# Side-chain replacements in a nanobody against a bacterial TNase-like protein

The target was a bacterial TNase-like domain-containing protein, possibly a single domain of it, and the binder was a 116-residue nanobody (VHH). All structures and binding effects described here were inferred by computation, not observed experimentally.

Target sequence: MARKETVKKIVDGDTIETSVRKRPIRIEGIDTPEKGKPGYSEAKQALGKLLKGEKVTVTPVATDQYGRTVAKVKLGNALVNNLMKKHQKK

Starting nanobody: QVQLQESGGGLVQAGGSLRLSCAASGNISSFKTIGWYRQAPGKEREFVAGIVVDALDYADSVKGRFTISRDNAKNTVYLQMNSLKPEDTAVYYCAARRPRIEPPYWGQGTQVTVSS

Folding the sequences together gives this model.
Amino acid sequence: MARKETVKKIVDGDTIETSVRKRPIRIEGIDTPEKGKPGYSEAKQALGKLLKGEKVTVTPVATDQYGRTVAKVKLGNALVNNLMKKHQKK
Amino acid sequence: QVQLQESGGGLVQAGGSLRLSCAASGNISSFKTIGWYRQAPGKEREFVAGIVVDALDYADSVKGRFTISRDNAKNTVYLQMNSLKPEDTAVYYCAARRPRIEPPYWGQGTQVTVSS
């Protein structure tokens, strides 16, 4: 049985909050522009179009030094980092 | 209710090409996902290629050979299949899902047969 979590908030282009966790989830394998840098709003908007309100599968792989869960995130069969490739930092 | 109709299947020799079409009865820009799955005899249905909102996703086995595209004006999604191999032989299904709703809508399938 795969447990799914509802995406409640898009924090930025590589970070989300879900219905079942208080800590944000850092999506493994993507690194999008930080707030205030070119591409930030586009990346955040793209992630929102993909995930806001959707149920996703979260597979934790680590916890970072800031308390975020680093995880693989899937929408159906698709890894979200693959869907976000064009928004990666250069 | 959304209906999906596949076309363009057939028999082709290895190394050849086919273009599949999936015509939708509804507005394809409103789907969260739309794409292609395939099922060979005796095997599980597997993902081939899809459009998730505006992002493209491909199974590793078809990367570089298959291209998915859409024409919103015609409400049609295409799968251009190049460099076909006998292992690509399968029934190809179009599938689409609305935001936050499961299960997907499925087409009836179109047969692709690649002879060696």

The site comprised helical residues around Lys49–Leu50 and Asn82–His87, the strand residues Gly53 and Glu54, and loop residues including Lys4 and the Leu75–Leu79 stretch. Numbering runs sequentially along each chain and follows no antibody scheme.

Initially, the binder's CDR1 met target Lys49, Leu50 and Glu54, while CDR2 lay against Lys49, Leu50 and Leu83. CDR3 reached Lys4, Gly53 and Glu54, and framework Tyr37 hydrogen-bonded to target Asn77. Each design was compared with the parent, meaning the best design up to that point.

## 1. p.Val53Ala

Put simply, p.Val53Ala in CDR2 made the binder stick less tightly in the prediction. The valine had rested against target Lys49 and Leu50, whereas the alanine design could not be placed reliably. Trimming the branched side chain probably removed useful nonpolar contact with this helix. The parent was retained.

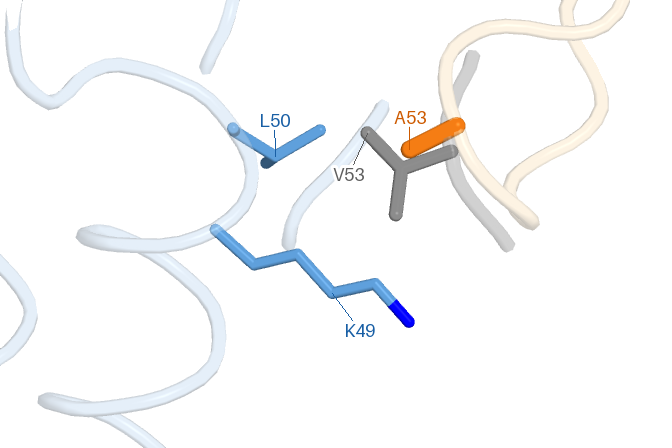
Binder p.Val53Ala near target Lys49 and Leu50, with the old side chain gray, the new one orange and target residues blue. These views use one predicted model apiece and draw its polar contacts as dashes; only those that persist from model to model count as bonds in the text.

## 2. p.Lys32Arg and p.Asp57Tyr

With p.Lys32Arg in CDR1 and p.Asp57Tyr in CDR2, the predicted interaction suffered greatly. Binder Lys32 had hydrogen-bonded to the backbone of target Lys49 and Leu50 and formed a salt bridge with Glu54, while binder Asp57 only grazed target Ala78 and Leu83. No dependable binding mode emerged, and the replacements' effects could not be separated. Neither was kept.

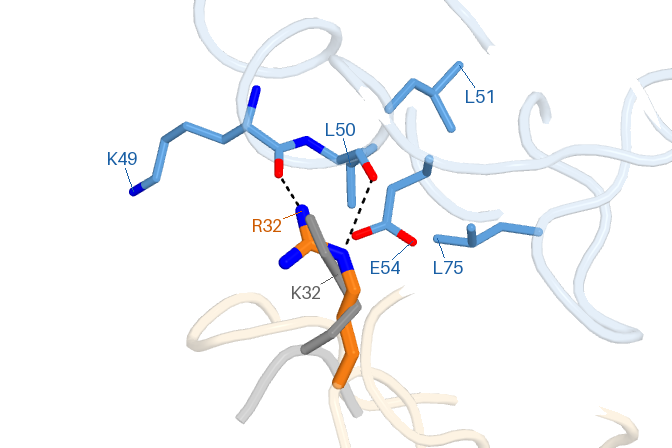
Binder p.Lys32Arg beside target Lys49, Leu50, Leu51, Glu54 and Leu75.

## 3. p.Asp57Tyr and p.Arg97Gln

The effect of p.Asp57Tyr with p.Arg97Gln in CDR3 was a sharp fall in predicted affinity. Binder Arg97 had formed a salt bridge with target Glu54, which neutral glutamine cannot reproduce. That loss was a plausible cause, although the tyrosine arrived with it and the variant's placement was uncertain. The parent stood.

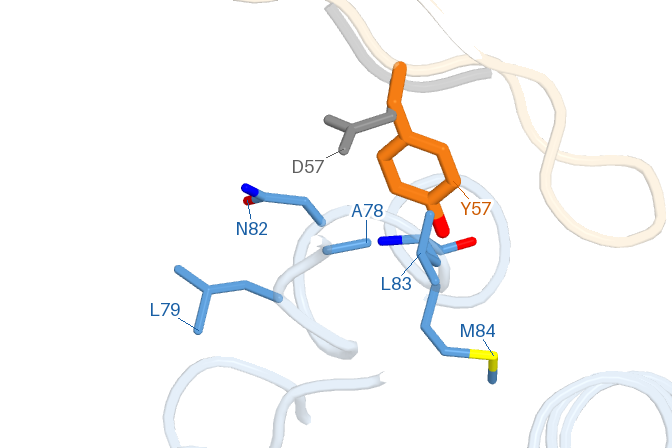
Binder p.Asp57Tyr, overlaid on the parent's pose, near target Ala78, Leu79, Asn82, Leu83 and Met84.

## 4. p.Ala55Arg

In short, p.Ala55Arg in CDR2 was predicted to make the binder hold more tightly. Alanine had touched only target Leu83. Arginine preserved that contact and added hydrogen bonds to the Leu83 backbone and to His87, apparently outweighing the like charge of nearby target Lys86. This design became the parent.

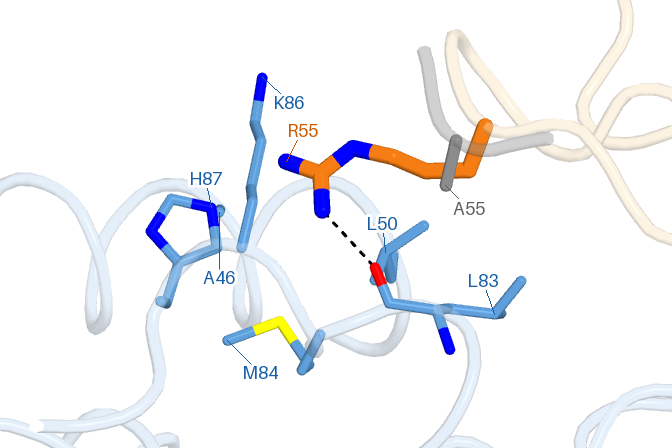
Binder p.Ala55Arg with target Leu83, Met84, Lys86 and His87.

## 5. p.Pro99Arg

The modelled interaction between the target and the CDR3 variant p.Pro99Arg suffered severely. Proline had made only marginal contact with target Glu54, so lost contacts did not explain why the variant had no clear docking position. Its ring may instead have shaped the loop carrying binder Arg97 and Arg100. Proline stayed.

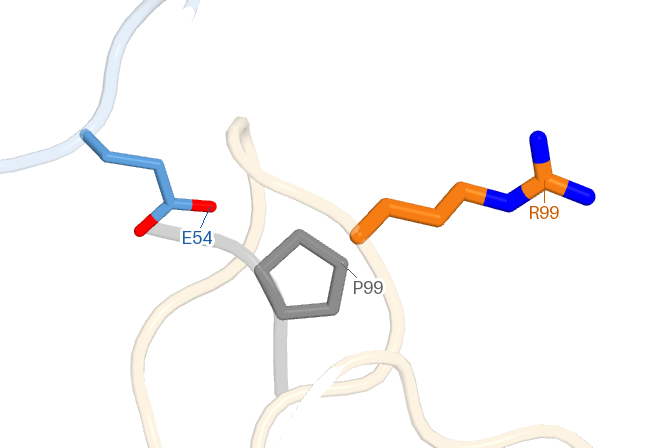
Binder p.Pro99Arg near target Glu54.

## 6. p.Lys32Asp and p.Val53Trp

Together, p.Lys32Asp and p.Val53Trp lowered computed affinity steeply and left the complex ill defined. Aspartate would put a negative charge where lysine had paired with target Glu54, and tryptophan would add considerable bulk where valine had met target Leu50. Repulsion, crowding or both could have been responsible. The pair was discarded.

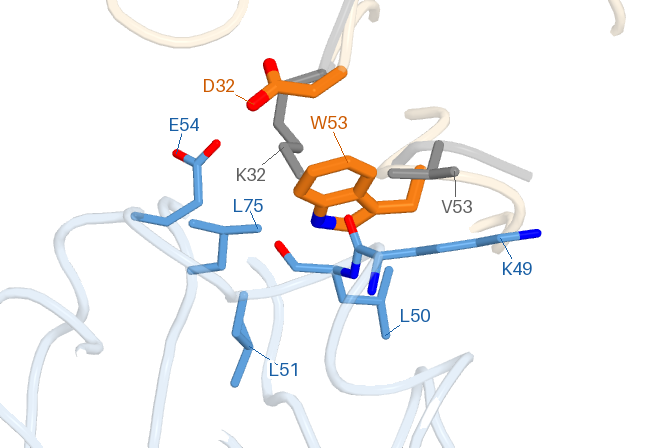
Binder p.Lys32Asp and p.Val53Trp, overlaid on the parent's pose, near target Lys49, Leu50, Glu54 and Leu75.

## 7. p.Pro99Asn

Simply stated, p.Pro99Asn made the binder stick far less tightly in the model. A small, neutral side chain near target Glu54 gave no more trustworthy a complex than arginine had. This suggested that losing proline's backbone restraint mattered more than the incoming charge or size. The parent was unchanged.

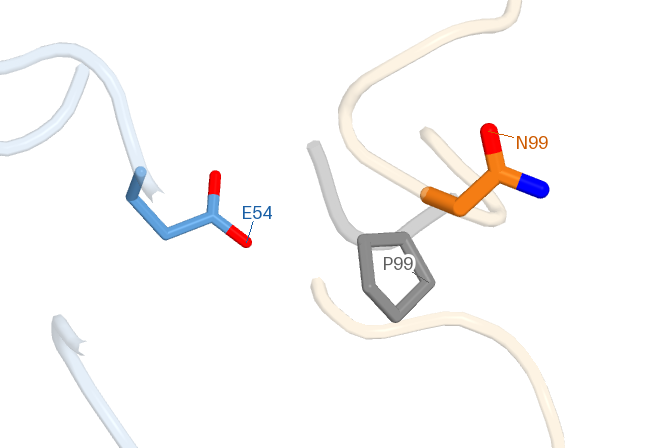
Binder p.Pro99Asn, overlaid on the parent's pose, near target Glu54.

## 8. p.Arg55Lys

With p.Arg55Lys, the predicted interaction suffered. Lysine still lay against target Leu83 and close to the positive Lys86, but the hydrogen bonds to the Leu83 backbone and His87 disappeared. The benefit of arginine therefore seemed to come from its broad, hydrogen-donating guanidinium group and not simply its charge. Arginine was kept.

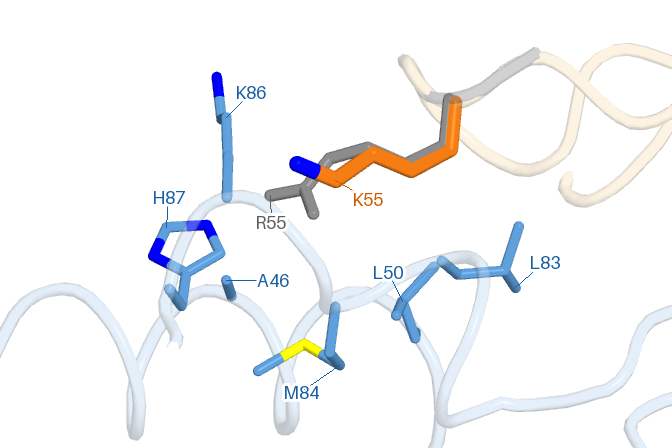
Binder p.Arg55Lys with target Leu83, Met84, Lys86 and His87.

## 9. p.Lys32Leu

The effect of p.Lys32Leu was a large drop in expected affinity. Besides its polar bonds, the parent's lysine had touched target Glu54 and Leu75. Leucine could offer nonpolar contact but no side-chain hydrogen bond to the backbone around target Leu50, which may explain why no settled arrangement was found. It was not adopted.

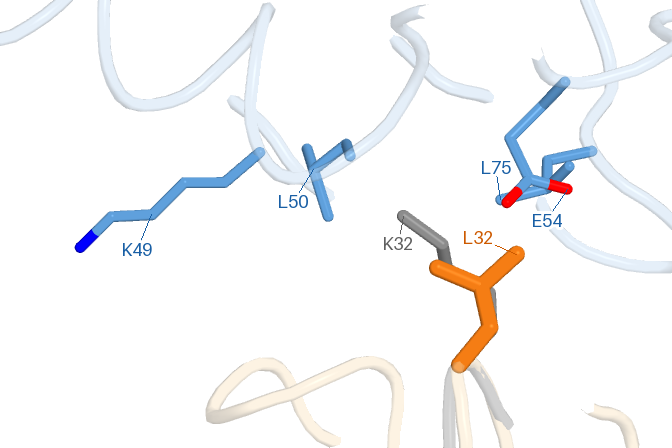
Binder p.Lys32Leu, overlaid on the parent's pose, near target Lys49, Leu50, Glu54 and Leu75.

## 10. p.Arg97Tyr

Put plainly, p.Arg97Tyr was predicted to loosen the binder's hold considerably. Tyrosine can donate a hydrogen bond but lacks the positive charge that had paired with target Glu54, and the variant's orientation was unresolved. This lone replacement pointed more directly to the salt bridge's importance. The parent remained.

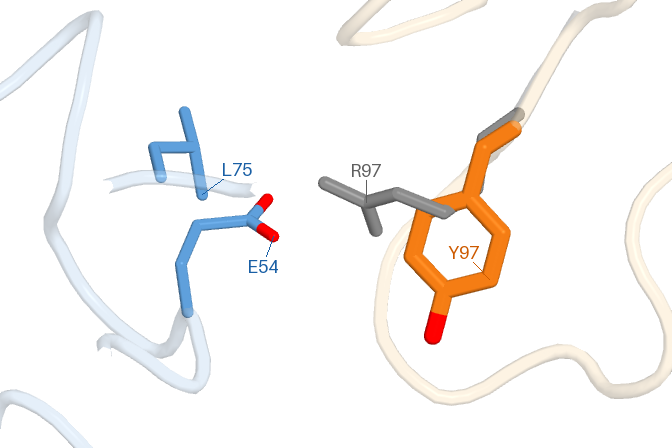
Binder p.Arg97Tyr, overlaid on the parent's pose, near target Glu54 and Leu75.

## 11. p.Arg100Ser

The computed interaction between the target and the CDR3 variant p.Arg100Ser suffered heavily. Arginine had lain against target Gly53 while its backbone hydrogen-bonded to Glu54. Serine has the same backbone, yet yielded no credible complex, so a long side chain covering the glycine may have helped secure that bond. Serine was rejected.

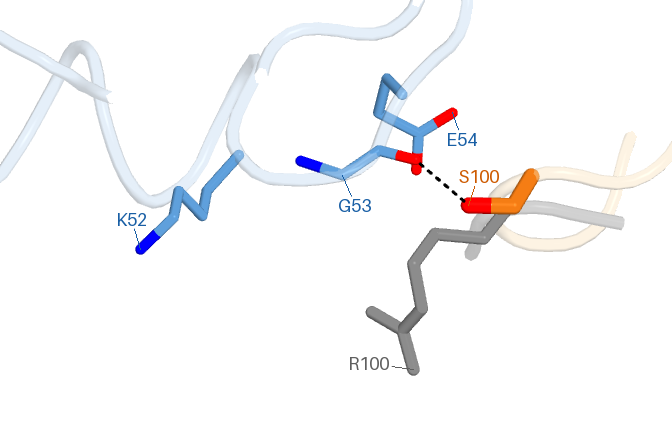
Binder p.Arg100Ser near target Lys52, Gly53 and Glu54.

## 12. p.Asp57Pro and p.Arg100Met

Combining p.Asp57Pro with p.Arg100Met lowered predicted affinity. Methionine preserved the contact with target Gly53 and the backbone bond to Glu54, and proline touched target Leu83 as well as Ala78. Elsewhere, binder Lys32 exchanged contact with target Leu75 for Leu50, and binder Val52 lost Leu83. These shifts did not clearly explain the decline or implicate either replacement, and neither was carried forward.

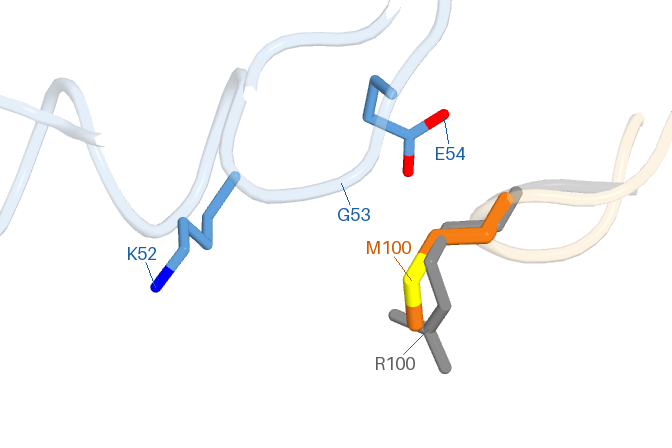
Binder p.Arg100Met near target Lys52, Gly53 and Glu54.

## 13. p.Val52Tyr and p.Asp57Tyr

In brief, p.Val52Tyr and p.Asp57Tyr, both in CDR2, made the binder stick more tightly in the prediction. Valine had reached only target Leu83, but Tyr52 also met Leu75 and Ala78 and hydrogen-bonded to the Asn77 backbone. Binder Tyr57 extended the contact with target Ala78 to Asn77, Asn82 and Leu83 and hydrogen-bonded to the Leu79 backbone. Binder Lys32 lost touch with target Leu75.

The rings appeared to suit this partly nonpolar patch, whose exposed backbone offered partners for their hydroxyls, although neither could be credited alone. The result also hinted that the accompanying replacements had caused the losses in designs 2 and 3. This design became the parent.

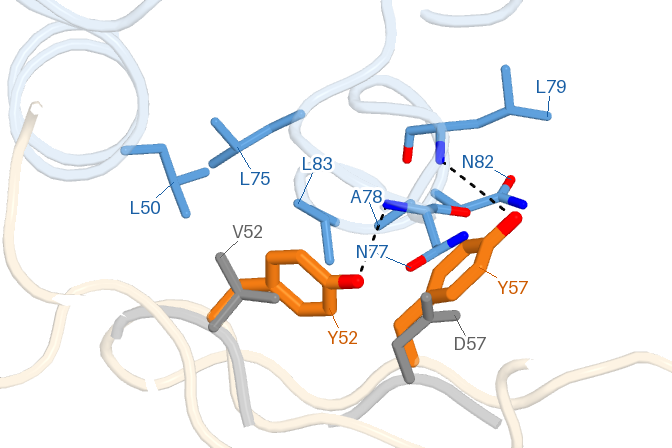
Binder p.Val52Tyr and p.Asp57Tyr with target Leu75, Asn77, Ala78, Leu79, Asn82 and Leu83.

## 14. p.Arg97Met

With p.Arg97Met, the modelled interaction suffered badly, and the binder could not be positioned with assurance. Methionine is long and flexible like arginine but cannot form a salt bridge with target Glu54. Length alone seemed insufficient, even with the enlarged CDR2 interface. Arginine stayed.

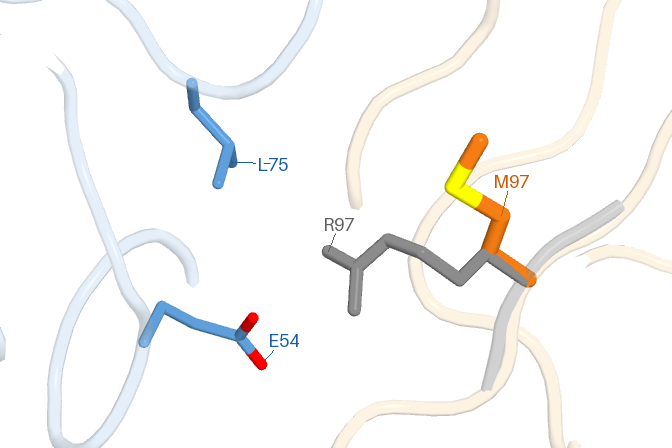
Binder p.Arg97Met, overlaid on the parent's pose, near target Glu54 and Leu75.

## 15. p.Lys32His

The effect of p.Lys32His was to raise predicted affinity. Histidine gave up the salt bridge to target Glu54 and the hydrogen bond to the Lys49 backbone, but still touched Glu54 and bonded to the Leu50 backbone. It also reached target Leu75, while binder Val53 regained contact with Lys49. A compact ring able to donate a hydrogen bond apparently fitted better than lysine, making positive charge dispensable here. This design became the parent.

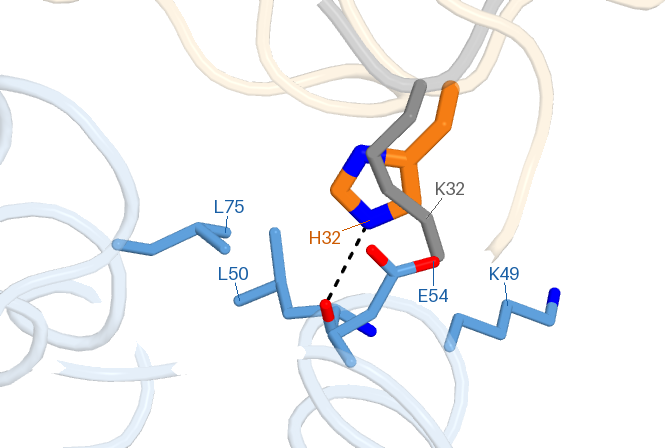
Binder p.Lys32His with target Lys49, Leu50, Glu54 and Leu75.

## 16. p.Arg55Thr

Put simply, p.Arg55Thr was expected to make the binder stick much less tightly. Threonine touched target Leu83 but lost arginine's contact with Lys86 and its hydrogen bonds to the Leu83 backbone and His87. Binder Tyr57 also lost its bond to the target Leu79 backbone. Removing the like-charge pairing evidently did not compensate for the shorter reach, and the parent was retained.

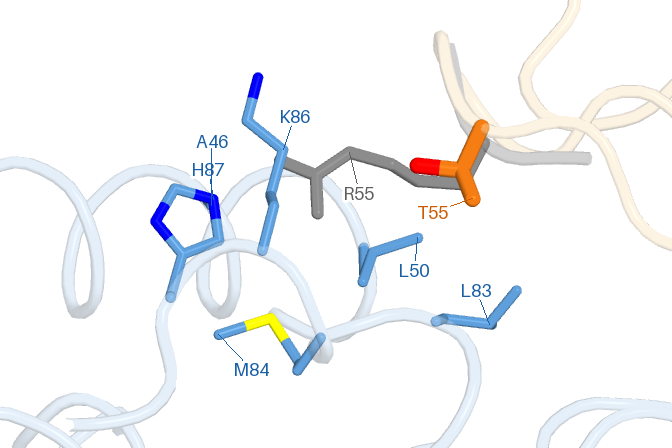
Binder p.Arg55Thr with target Leu83, Met84, Lys86 and His87.

## 17. p.Arg97Asn and p.Arg100Ser

With p.Arg97Asn and p.Arg100Ser, the predicted interaction suffered greatly, and no reliable complex resulted. The short, neutral side chains could supply neither the salt bridge to target Glu54 nor, presumably, the cover over Gly53. Serine had already been damaging alone, so asparagine's share was unknown. Both arginines were kept.

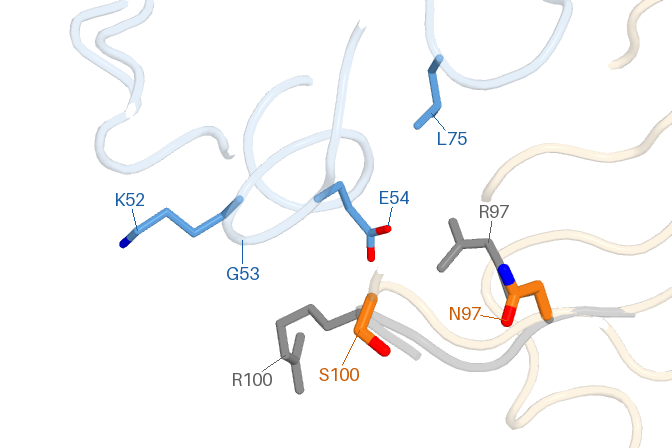
Binder p.Arg97Asn and p.Arg100Ser, overlaid on the parent's pose, near target Lys52, Gly53, Glu54 and Leu75.

## 18. p.Tyr57Arg and p.Arg100Lys

Introducing p.Tyr57Arg with p.Arg100Lys cut computed affinity sharply and left the binding geometry doubtful. One replacement removed the ring lying across target Asn77, Ala78, Asn82 and Leu83. The other conserved charge but altered the side chain over target Gly53. Losing the ring was a plausible cause, but was not tested alone. The parent stood.

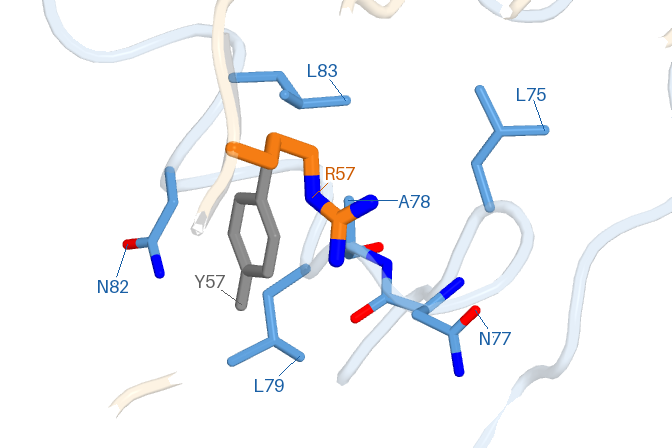
Binder p.Tyr57Arg, overlaid on the parent's pose, near target Asn77, Ala78, Leu79, Asn82 and Leu83.

## 19. p.Pro99Glu and p.Arg100His

In short, p.Pro99Glu with p.Arg100His was predicted to make the binder hold far less tightly. Glutamate removed the proline restraint and brought negative charge near target Glu54, while histidine shortened the side chain over Gly53. Either might have disturbed CDR3, and the uncertain structure could not distinguish between them. Neither was adopted.

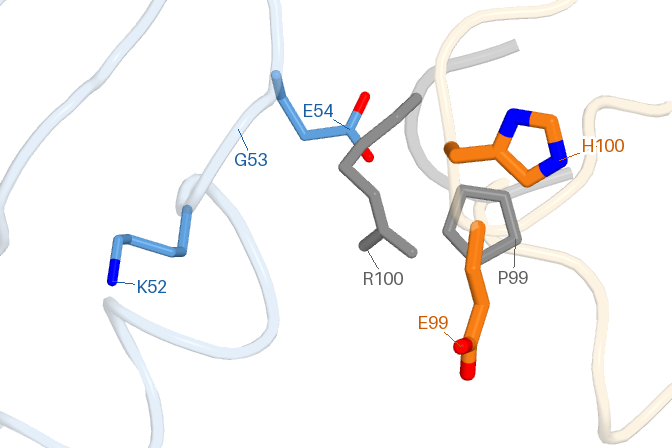
Binder p.Pro99Glu and p.Arg100His, overlaid on the parent's pose, near target Lys52, Gly53 and Glu54.

## The resulting nanobody

Design 15 was the best overall, carrying p.Lys32His, p.Val52Tyr, p.Ala55Arg and p.Asp57Tyr. Its predicted binding was far better than that of the starting nanobody, with moderate confidence in the interface.

Final sequence: QVQLQESGGGLVQAGGSLRLSCAASGNISSFHTIGWYRQAPGKEREFVAGIYVDRLYYADSVKGRFTISRDNAKNTVYLQMNSLKPEDTAVYYCAARRPRIEPPYWGQGTQVTVSS

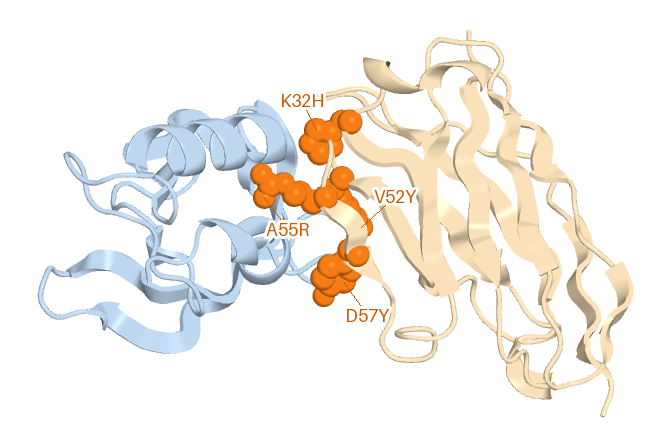
The whole final complex, with the target pale blue, the binder pale orange and side chains differing from the start as orange spheres.

## What the predictions favored

Around target Glu54, the predictions favored a positive side chain at binder position 97, where arginine formed the salt bridge. They also favored Arg100 lying over target Gly53 with its backbone bonded to Glu54, and Pro99, probably for loop shape. At binder position 32, histidine's compact polar ring was preferred, bonding to the target Leu50 backbone and touching Glu54 and Leu75.

The target surface from Leu75 to Leu83 suited aromatic side chains, with binder Tyr52 and Tyr57 supported as a pair and framework Tyr37 and Phe47 meeting target Asn77. Binder Val53 supplied modest nonpolar bulk against target Lys49 and Leu50. Binder Arg55 had the reach and hydrogen-bond donors for the target Leu83 backbone and His87, despite neighboring Lys86.

The predictions argued against neutralizing binder position 97, replacing Pro99, shortening position 100 to serine or 53 to alanine, placing leucine at 32, or exchanging Arg55 for lysine or threonine.